Designing an antibody Fv against an Acinetobacter DUF4222 protein

The target was a DUF4222 domain-containing protein from Acinetobacter: MLEQSEKYDFLIGDVVVLTKQCRNFYSNDLFEIKGKATQRLWSIKSSNHLIIVATNEIRSASVAELQAKRRLTKAEQALAEVS

The starting Fv, its heavy and light chains each numbered sequentially, was: VH: QVQLPESGPRLVKPSETLSLTCSVSGESINNDRYWWTWIRQHPGKGLEWIGNINYDGDTYYSPSLKTRLTISIDTSKNQFYLRLNSATAADTAVYYCARESLITVPQIYTYFVMDVWGQGTTVTVSS VL: DIVMTQSPLSLPVTPGEPASISCRSSQSVLEEEDFLALDWYLQKPGQSPQLLIYLASYRFSGVPDRFSGSGSGTYFTLKISRVEAEDVGVYYCMQESVNENTFGQGTKVEIK

The two are predicted to dock like this:
């Protein structure tokens, strides 16, 4: 019961994008993890923003997103990865 | 209106397991914007955070209680639970459950606050 | 471990007078000065705690504007500009850190 996927820590410098659970702020930026604010909250920064988000409001950026320098839809990721 | 009644045995013998239920009414516990929290208050003392759980079963525990502590959730019953093994007299307290809600500070912050509290239930650990 | 130290522990007040409560954390959790995971709760006699202030300075819904919070780093203050009889109770600060949530020991505000 305690071996679930929870508590994957991001590292400072990891590149993330916002997920659909982030309902209060909209951006396709790539963000860099600046640090952990609390057990459940992260400080993240892009060229345009510095914000605090919950763990489920972010995910690691894909290779395709790193190359595109922005968050991609699932269709965009699938298309870019085939090339 | 959301309510969080606590229930369970009010007297626990030393070395036995302290077990409590928080029954959530007026809202579904199966919600990704909430965490569900246990807090206690020892006689004549202040509040102590015990731990929390989300709808997905992710937990965070107080380091001082972690080795004896289990918090669990049953979304089908709209309840979450506290188990504290090997009870001692030091576990005598009023136990509260609380909802932690995700709130927005416009354009900058996501934050959790304990915005709804149960009425509390007294548990005595005694022979 | 983070220790939250409140001062004073007991605060007798006269209605209409201001009141001030401080809370000091043993360590700062986040280097970014704009994010202050410090909340204030009031437990009125015979009641469960209720949220007053979050993120050091934001009033929760329904909290009168006579309550204000401020602070940064490790030192935070709750102020009541004019105390009313209904403001009696125990005030707690609480900090959410990377390891745990920690309450201060409480400040009992009472009418003298």
């Amino acid at each position: 019961m305690l071996e679930q996927s929870e508590k994957y820590d991001f590292l400072i410098g990891d590149v993330v994008v916002l997920t659909k659970q982030c309902r209060n702020f909209y951006s396709n930026d790539l963000f860099e993890i600046k640090g952990k604010a609390t057990q459940r909250l992260w400080s993240i920064k892009s060229s345009n923003h510095l914000i605090i988000v919950a763990t489920n409001e972010i995910r690691s950026a894909s290779v395709a997103e790193l190359q595109a320098k922005r968050r991609l839809t699932k269709a965009e990721q699938a298309l870019a990865e085939v090339s | 209106q959301v309510q969080l009644p606590e229930s369970g045995p009010r007297l626990v013998k030393p070395s036995e397991t302290l077990s409590l239920t928080c029954s959530v009414s007026g809202e579904s516990i199966n919600n990704d914007r909430y965490w569900w929290t246990w807090i206690r208050q020892h006689p004549g003392k202040g509040l102590e955070w015990i731990g929390n759980i989300n709808y997905d079963g992710d937990t965070y525990y107080s380091p001082s209680l972690k080795t004896r502590l289990t918090i669990s959730i049953d979304t089908s019953k709209n309840q979450f639970y506290l188990r504290l093994n090997s009870a001692t007299a030091a576990d005598t307290a009023v136990y509260y459950c609380a909802r932690e809600s995700l709130i927005t500070v416009p354009q900058i912050y996501t934050y959790f606050v304990m915005d709804v509290w149960g009425q509390g239930t007294t548990v005595t650990v005694s022979s | 471990d983070i220790v939250m130290t409140q001062s004073p522990l007991s605060l007798p007040v006269t209605p209409g007078e201001p009141a001030s409560i401080s809370c000091r954390s043993s360590q700062s959790v986040l280097e970014e000065e704009d994010f202050l995971a410090l909340d204030w709760y009031l437990q009125k006699p015979g009641q469960s705690p209720q949220l007053l202030i979050y993120l050091a300075s934001y009033r929760f819904s329904g909290v009168p504007d006579r309550f204000s919070g401020s602070g940064s780093g490790t030192y935070f203050t709750l102020k009541i500009s004019r105390v009313e009889a209904e403001d009696v109770g125990v005030y707690y600060c609480m900090q959410e850190s990377v390891n745990e949530n920690t309450f201060g020991q409480g400040t009992k505000v009472e009418i003298k």

All structures and binding changes described here were computed by a model, and none was measured.

The first candidate, heavy T59W/E100Q with light E96Y, showed far poorer predicted binding than the start. Heavy T59 had made no steady contact, but both glutamates had formed salt bridges with target R40, and light E96 also lay against target T38. The variant could not be placed reliably. Stripping the arginine of its acidic partners was a plausible cause, though the replacements were not separated.

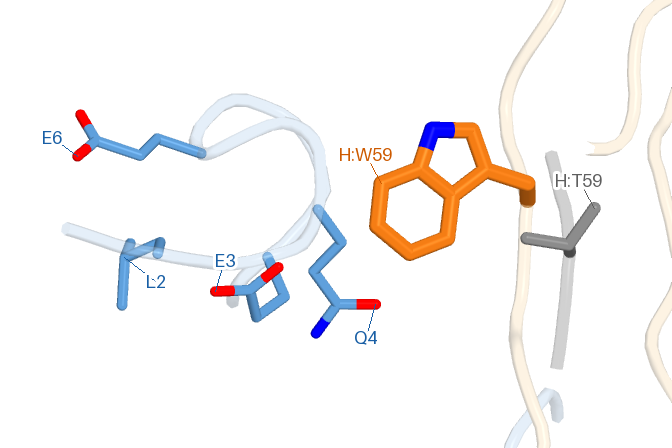
Heavy T59W near target L2, E3, Q4 and E6, with the old side chain gray, the new one orange and the target blue. In every panel, a dashed line is a polar contact in that particular model; the text follows the consensus of the predictions, so the two can differ.

With heavy Y60R, binding was expected to fall sharply relative to the start. This CDR-H2 tyrosine had rested on target Q39 and R40 and hydrogen-bonded to the Q39 backbone. Arginine kept only the Q39 packing, and light N99 also lost its bond to that residue. A positive charge probably sat badly so near target R40.

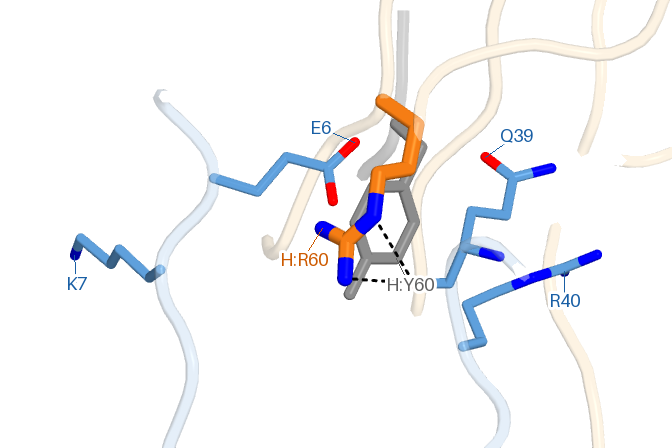
Heavy Y60R beside target Q39 and R40.

Heavy I108Y with light L30V was predicted to enhance affinity and became the working design. In CDR-H3, the isoleucine had only grazed target L50, I51 and I52, and the tyrosine grazed the latter two. In CDR-L1, the shorter valine gave up steady packing on target A37. These contacts did not explain the gain.

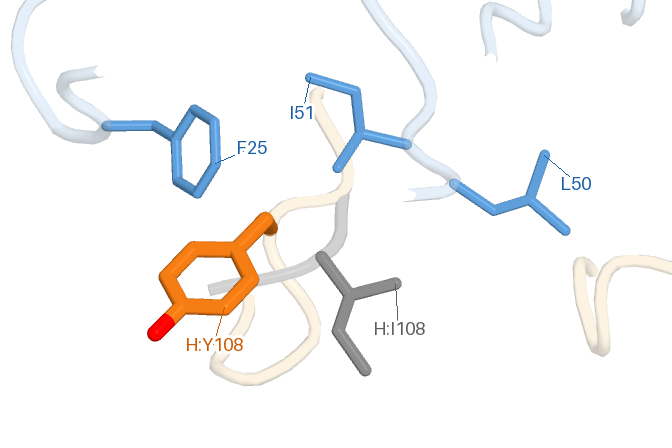
Heavy I108Y near target F25, L50 and I51.

Heavy Y108S with light F35S showed much poorer modelled binding than the working design. The heavy serine made a backbone hydrogen bond with target I52, but the light serine lost the ring's packing on target A37 and I52. Heavy T110 and F112 also slipped off target L41 and A54, respectively. Uncovering this hydrophobic surface may have outweighed the new bond.

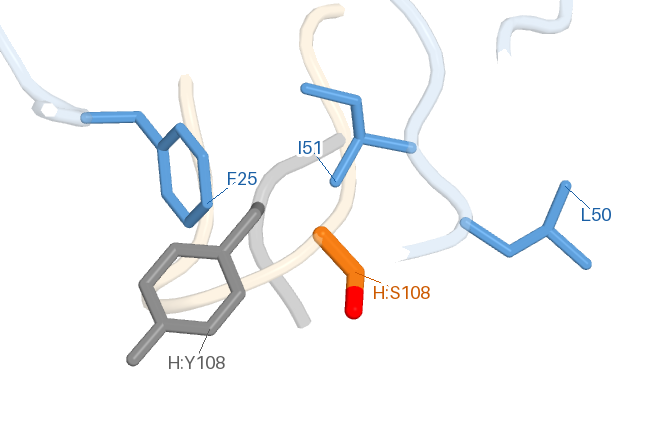
Heavy Y108S near target F25, L50 and I51.

With heavy D32Y, binding was expected to decrease. The CDR-H1 aspartate had made a backbone hydrogen bond to target N56. Tyrosine instead packed against target Q21 and N56 and bonded to the Q21 backbone. The added contacts brought no benefit, perhaps because a bulky ring suited this polar patch poorly.

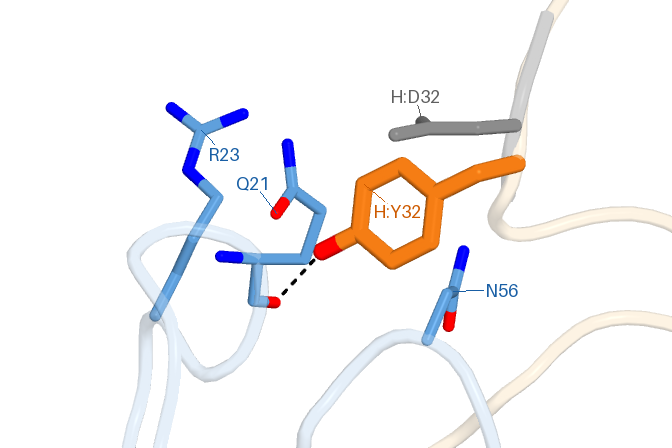
Heavy D32Y among target Q21, R23 and N56.

Heavy Y109L with light F35P was predicted to reduce affinity. Leucine kept the tyrosine's packing on target I52, whereas proline lost the phenylalanine's hold on target A37 and I52. Suspicion again fell on removing the light-chain ring, although it had not been changed alone.

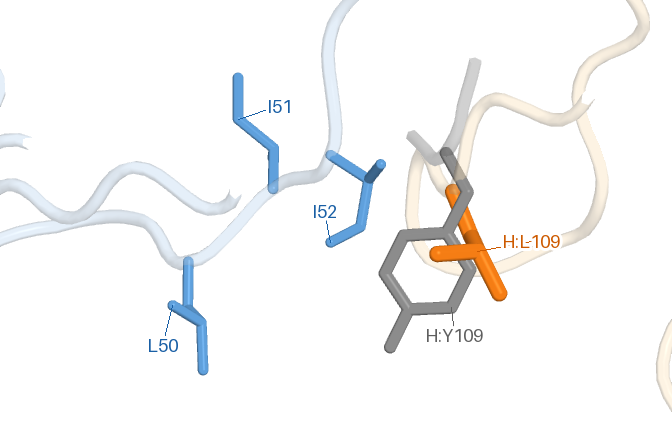
Heavy Y109L beside target L50, I51 and I52.

The heavy T110D candidate showed better computed binding and was carried forward. The CDR-H3 threonine had packed against target L41, V53 and E57 and hydrogen-bonded to I52 and E57. Aspartate kept the backbone pairing with target I52 and the V53 contact, but put a negative charge near E57. That would ordinarily be unfavorable, so the contacts left the improvement unexplained.

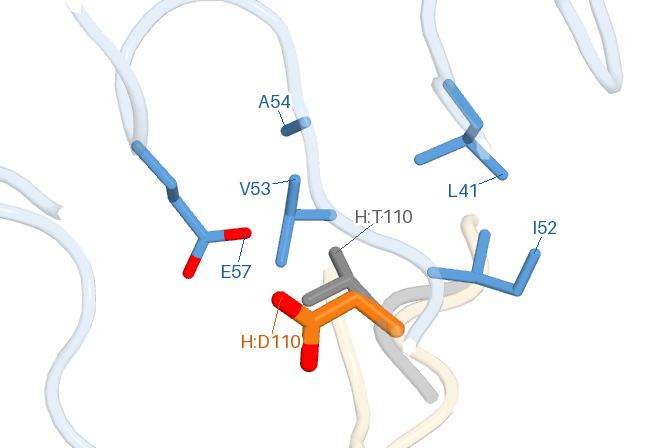
Heavy T110D with target L41, I52, V53, A54 and E57.

With light V30F/E32S, binding was expected to stay level with the working design, which was retained. Light V30 by now touched target A37, and phenylalanine reached K36 as well. Serine, however, lost the glutamate's hydrogen bond to target S43 and its packing on S43 and I52. A gain and a loss may have cancelled.

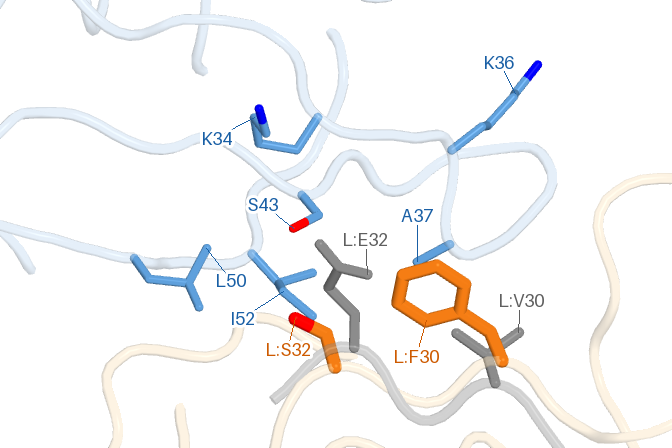
Light V30F/E32S near target K36, A37, S43 and I52.

Heavy N52D with light S97G/V98P was predicted to lower affinity. The aspartate turned a glancing contact with target R40 into a salt bridge, and glycine kept the backbone pairing with target Q39. Proline held target K36 but lost T38, and light N99 lost its bond to target Q39. Glycine and proline both alter backbone preferences, so a disturbed CDR-L3 may have cost more than the salt bridge returned.

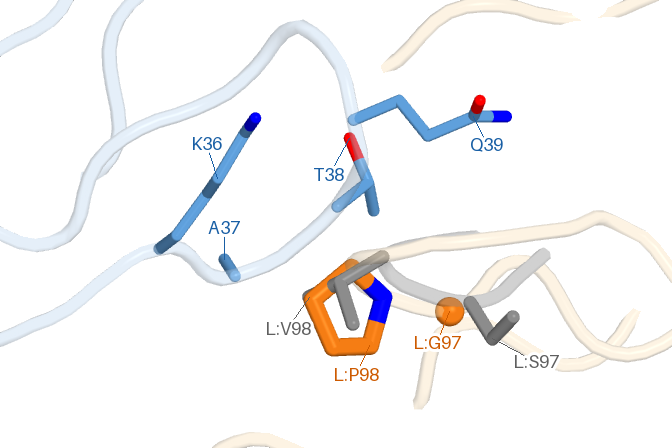
Light S97G/V98P along target K36, A37, T38 and Q39.

Heavy Y60N/E100D showed essentially unchanged predicted binding and was not adopted. Asparagine kept only the tyrosine's packing on target Q39, while the shorter acid still bridged to target R40. The ring was thus dispensable in this pairing, which supported charge as the trouble with heavy Y60R.

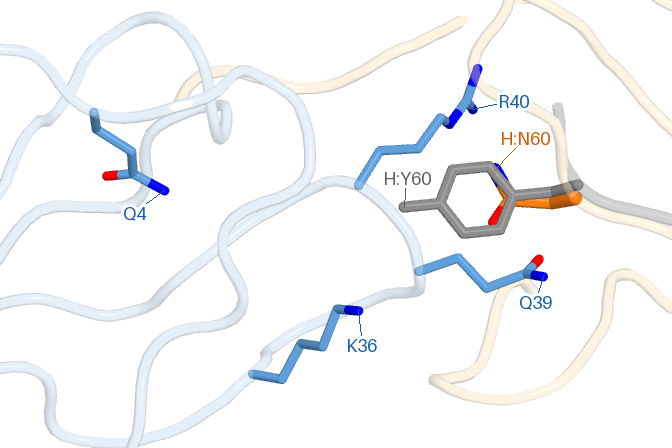
Heavy Y60N beside target Q39 and R40.

With heavy P106N and light V30F/V98A, binding was expected to increase, and this became the working design. Where proline had made no steady contact, heavy N106 formed a backbone hydrogen bond to target N24. Heavy D110 also bonded to that residue, while heavy T104 lost its bond. Light F30 extended from target A37 to K36, and light A98 kept target K36 but released T38. Either the rearranged bonds or the broader aromatic packing could have helped, and no replacement could be credited alone.

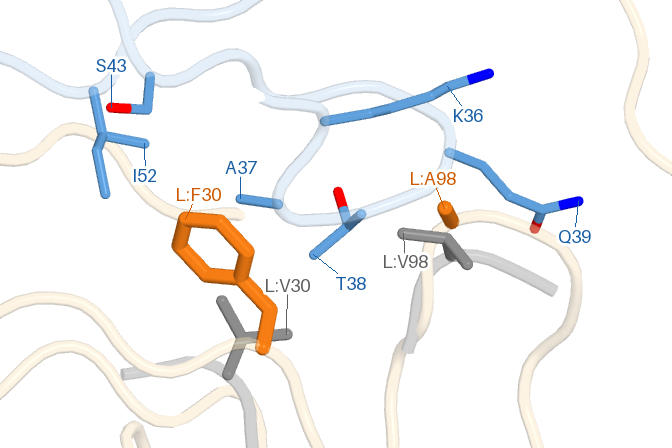
Light V30F/V98A near target K36, A37, T38 and Q39.

Heavy D32T was predicted to preserve affinity, and the working design stayed as it was. The aspartate now had a salt bridge with target R23, which threonine traded for packing and a hydrogen bond at target Q21. Unlike the earlier tyrosine, this small polar residue kept the backbone bond to target N56, possibly why it was tolerated.

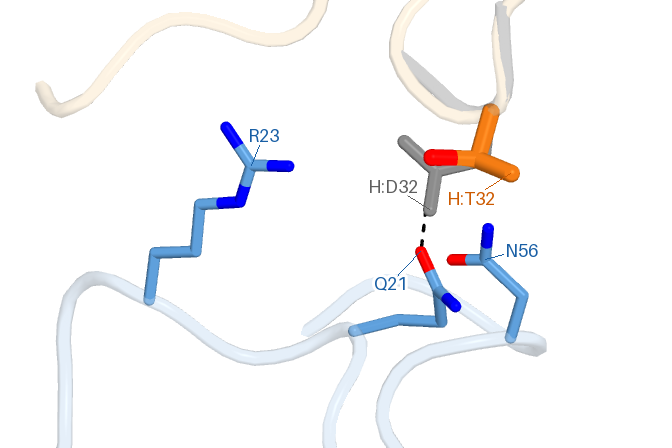
Heavy D32T among target Q21, R23 and N56.

Heavy Y108M/Y109F with light F35Y showed poorer modelled binding. Both heavy positions kept their contacts with target I52, and heavy F109 added I51. Light Y35 held target I52 but lost A37 and L41, while heavy N106 and D110 lost their bonds to target N24. The added hydroxyl may have fitted the nonpolar patch badly, though the CDR-H3 changes could equally have contributed.

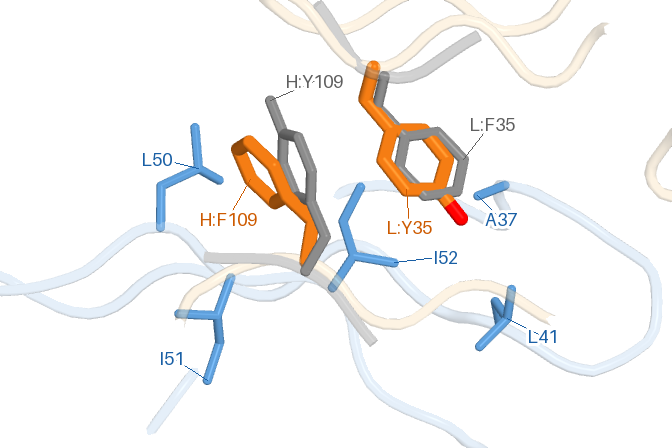
Light F35Y and heavy Y109F with target A37, L41, I51 and I52.

With heavy D32N/F112E and light S97W, binding was expected to drop steeply. Heavy F112 had covered target R40, L41 and A54. Glutamate stayed against the arginine and formed a salt bridge, but abandoned the nonpolar pair. Heavy N32 exchanged the target R23 bridge for a bond to Q21, much as the tolerated threonine had, and light W97 kept the backbone pairing with target Q39. Lost hydrophobic cover seemed the likeliest cause, although the tryptophan's bulk could not be excluded.

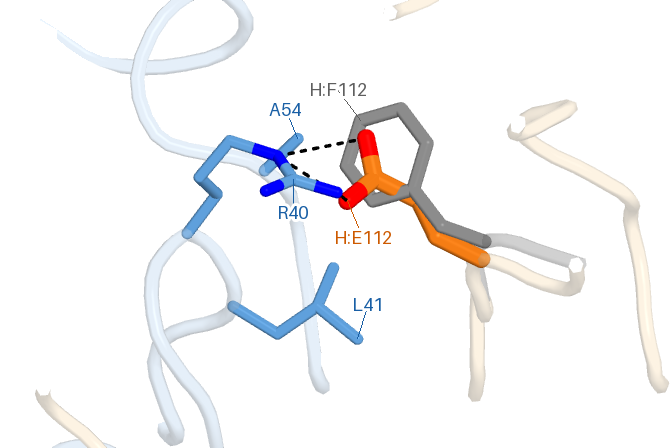
Heavy F112E beside target R40, L41 and A54.

Heavy D58Y was predicted to leave affinity about the same and was not kept. The CDR-H2 aspartate had no steady contact, whereas tyrosine reached target Q4 and Y8. Packing outside the main site apparently added little.

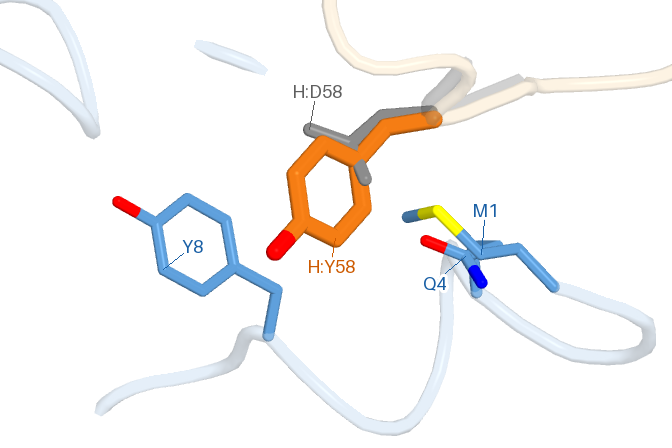
Heavy D58Y near target M1, Q4 and Y8.

The heavy L102I candidate showed poorer computed binding. Leucine had packed against target A54, but isoleucine only brushed A54 and E57. Heavy Y111 also came off target L41, and backbone bonds to target N24 and N56 were lost. Since the side chains are isomers, the cause was probably shape, with branching nearer the backbone unsettling CDR-H3.

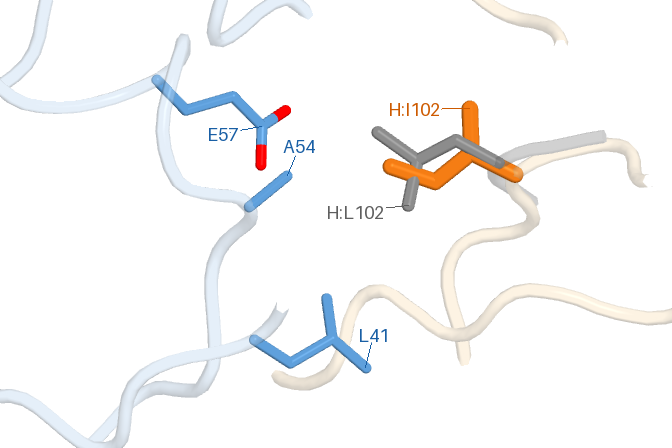
Heavy L102I with target L41, A54 and E57.

With heavy Y60N and light N99A, binding was expected to fall far below that of the working design. Both original residues had hydrogen-bonded to target Q39, and the variant had no dependable pose from which to read new contacts. Heavy Y60N had been tolerated alongside heavy E100D, which suggested that the damage came from light N99A or from changing both partners of target Q39 together.

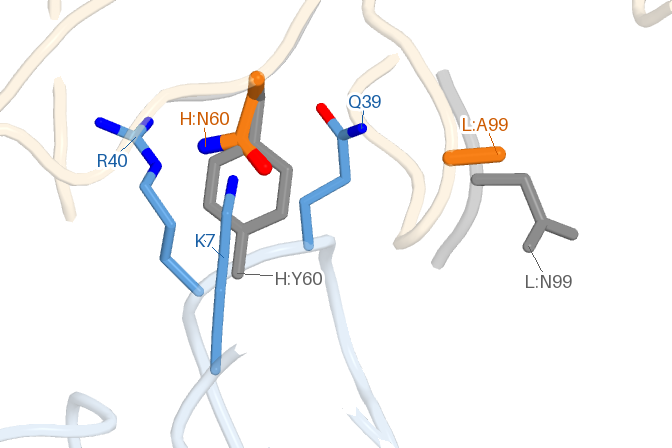
Heavy Y60N and light N99A laid onto the earlier design's pose, near target K7, Q39 and R40.

The best design carried heavy P106N/I108Y/T110D and light L30F/V98A, had a confidently modelled interface, and was predicted to bind far better than the start: VH: QVQLPESGPRLVKPSETLSLTCSVSGESINNDRYWWTWIRQHPGKGLEWIGNINYDGDTYYSPSLKTRLTISIDTSKNQFYLRLNSATAADTAVYYCARESLITVNQYYDYFVMDVWGQGTTVTVSS VL: DIVMTQSPLSLPVTPGEPASISCRSSQSVFEEEDFLALDWYLQKPGQSPQLLIYLASYRFSGVPDRFSGSGSGTYFTLKISRVEAEDVGVYYCMQESANENTFGQGTKVEIK

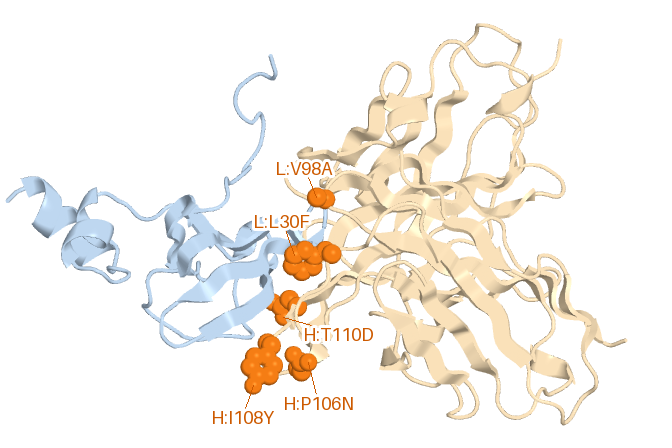
The final complex, with the target pale blue, the binder pale orange and side chains that differ from the start as orange spheres.

The predictions favored hydrophobic cover over target A37, L41, I52 and A54, supplied by phenylalanines at light 35 and heavy 112, tyrosines at heavy 109 and 111, and leucine rather than isoleucine at heavy 102. They favored an acid at heavy 100 facing target R40, with heavy W35 packed alongside. Backbone bonds tied light S97 and N99 to target Q39, and heavy Y108 and D110 to target I52. Aspartate at heavy 110 was preferred on its own, while heavy N106 and Y108 and light F30 and A98 were supported only in combinations. Heavy 32 suited a small polar residue.

The predictions disfavored arginine at heavy 60 and tyrosine at heavy 32. They also went against combinations that replaced light F35 or heavy F112, put glycine and proline into CDR-L3, removed both acids beside target R40, or changed heavy Y60 and light N99 together. An extra salt bridge to target R40 did not rescue predicted binding when nearby packing was lost.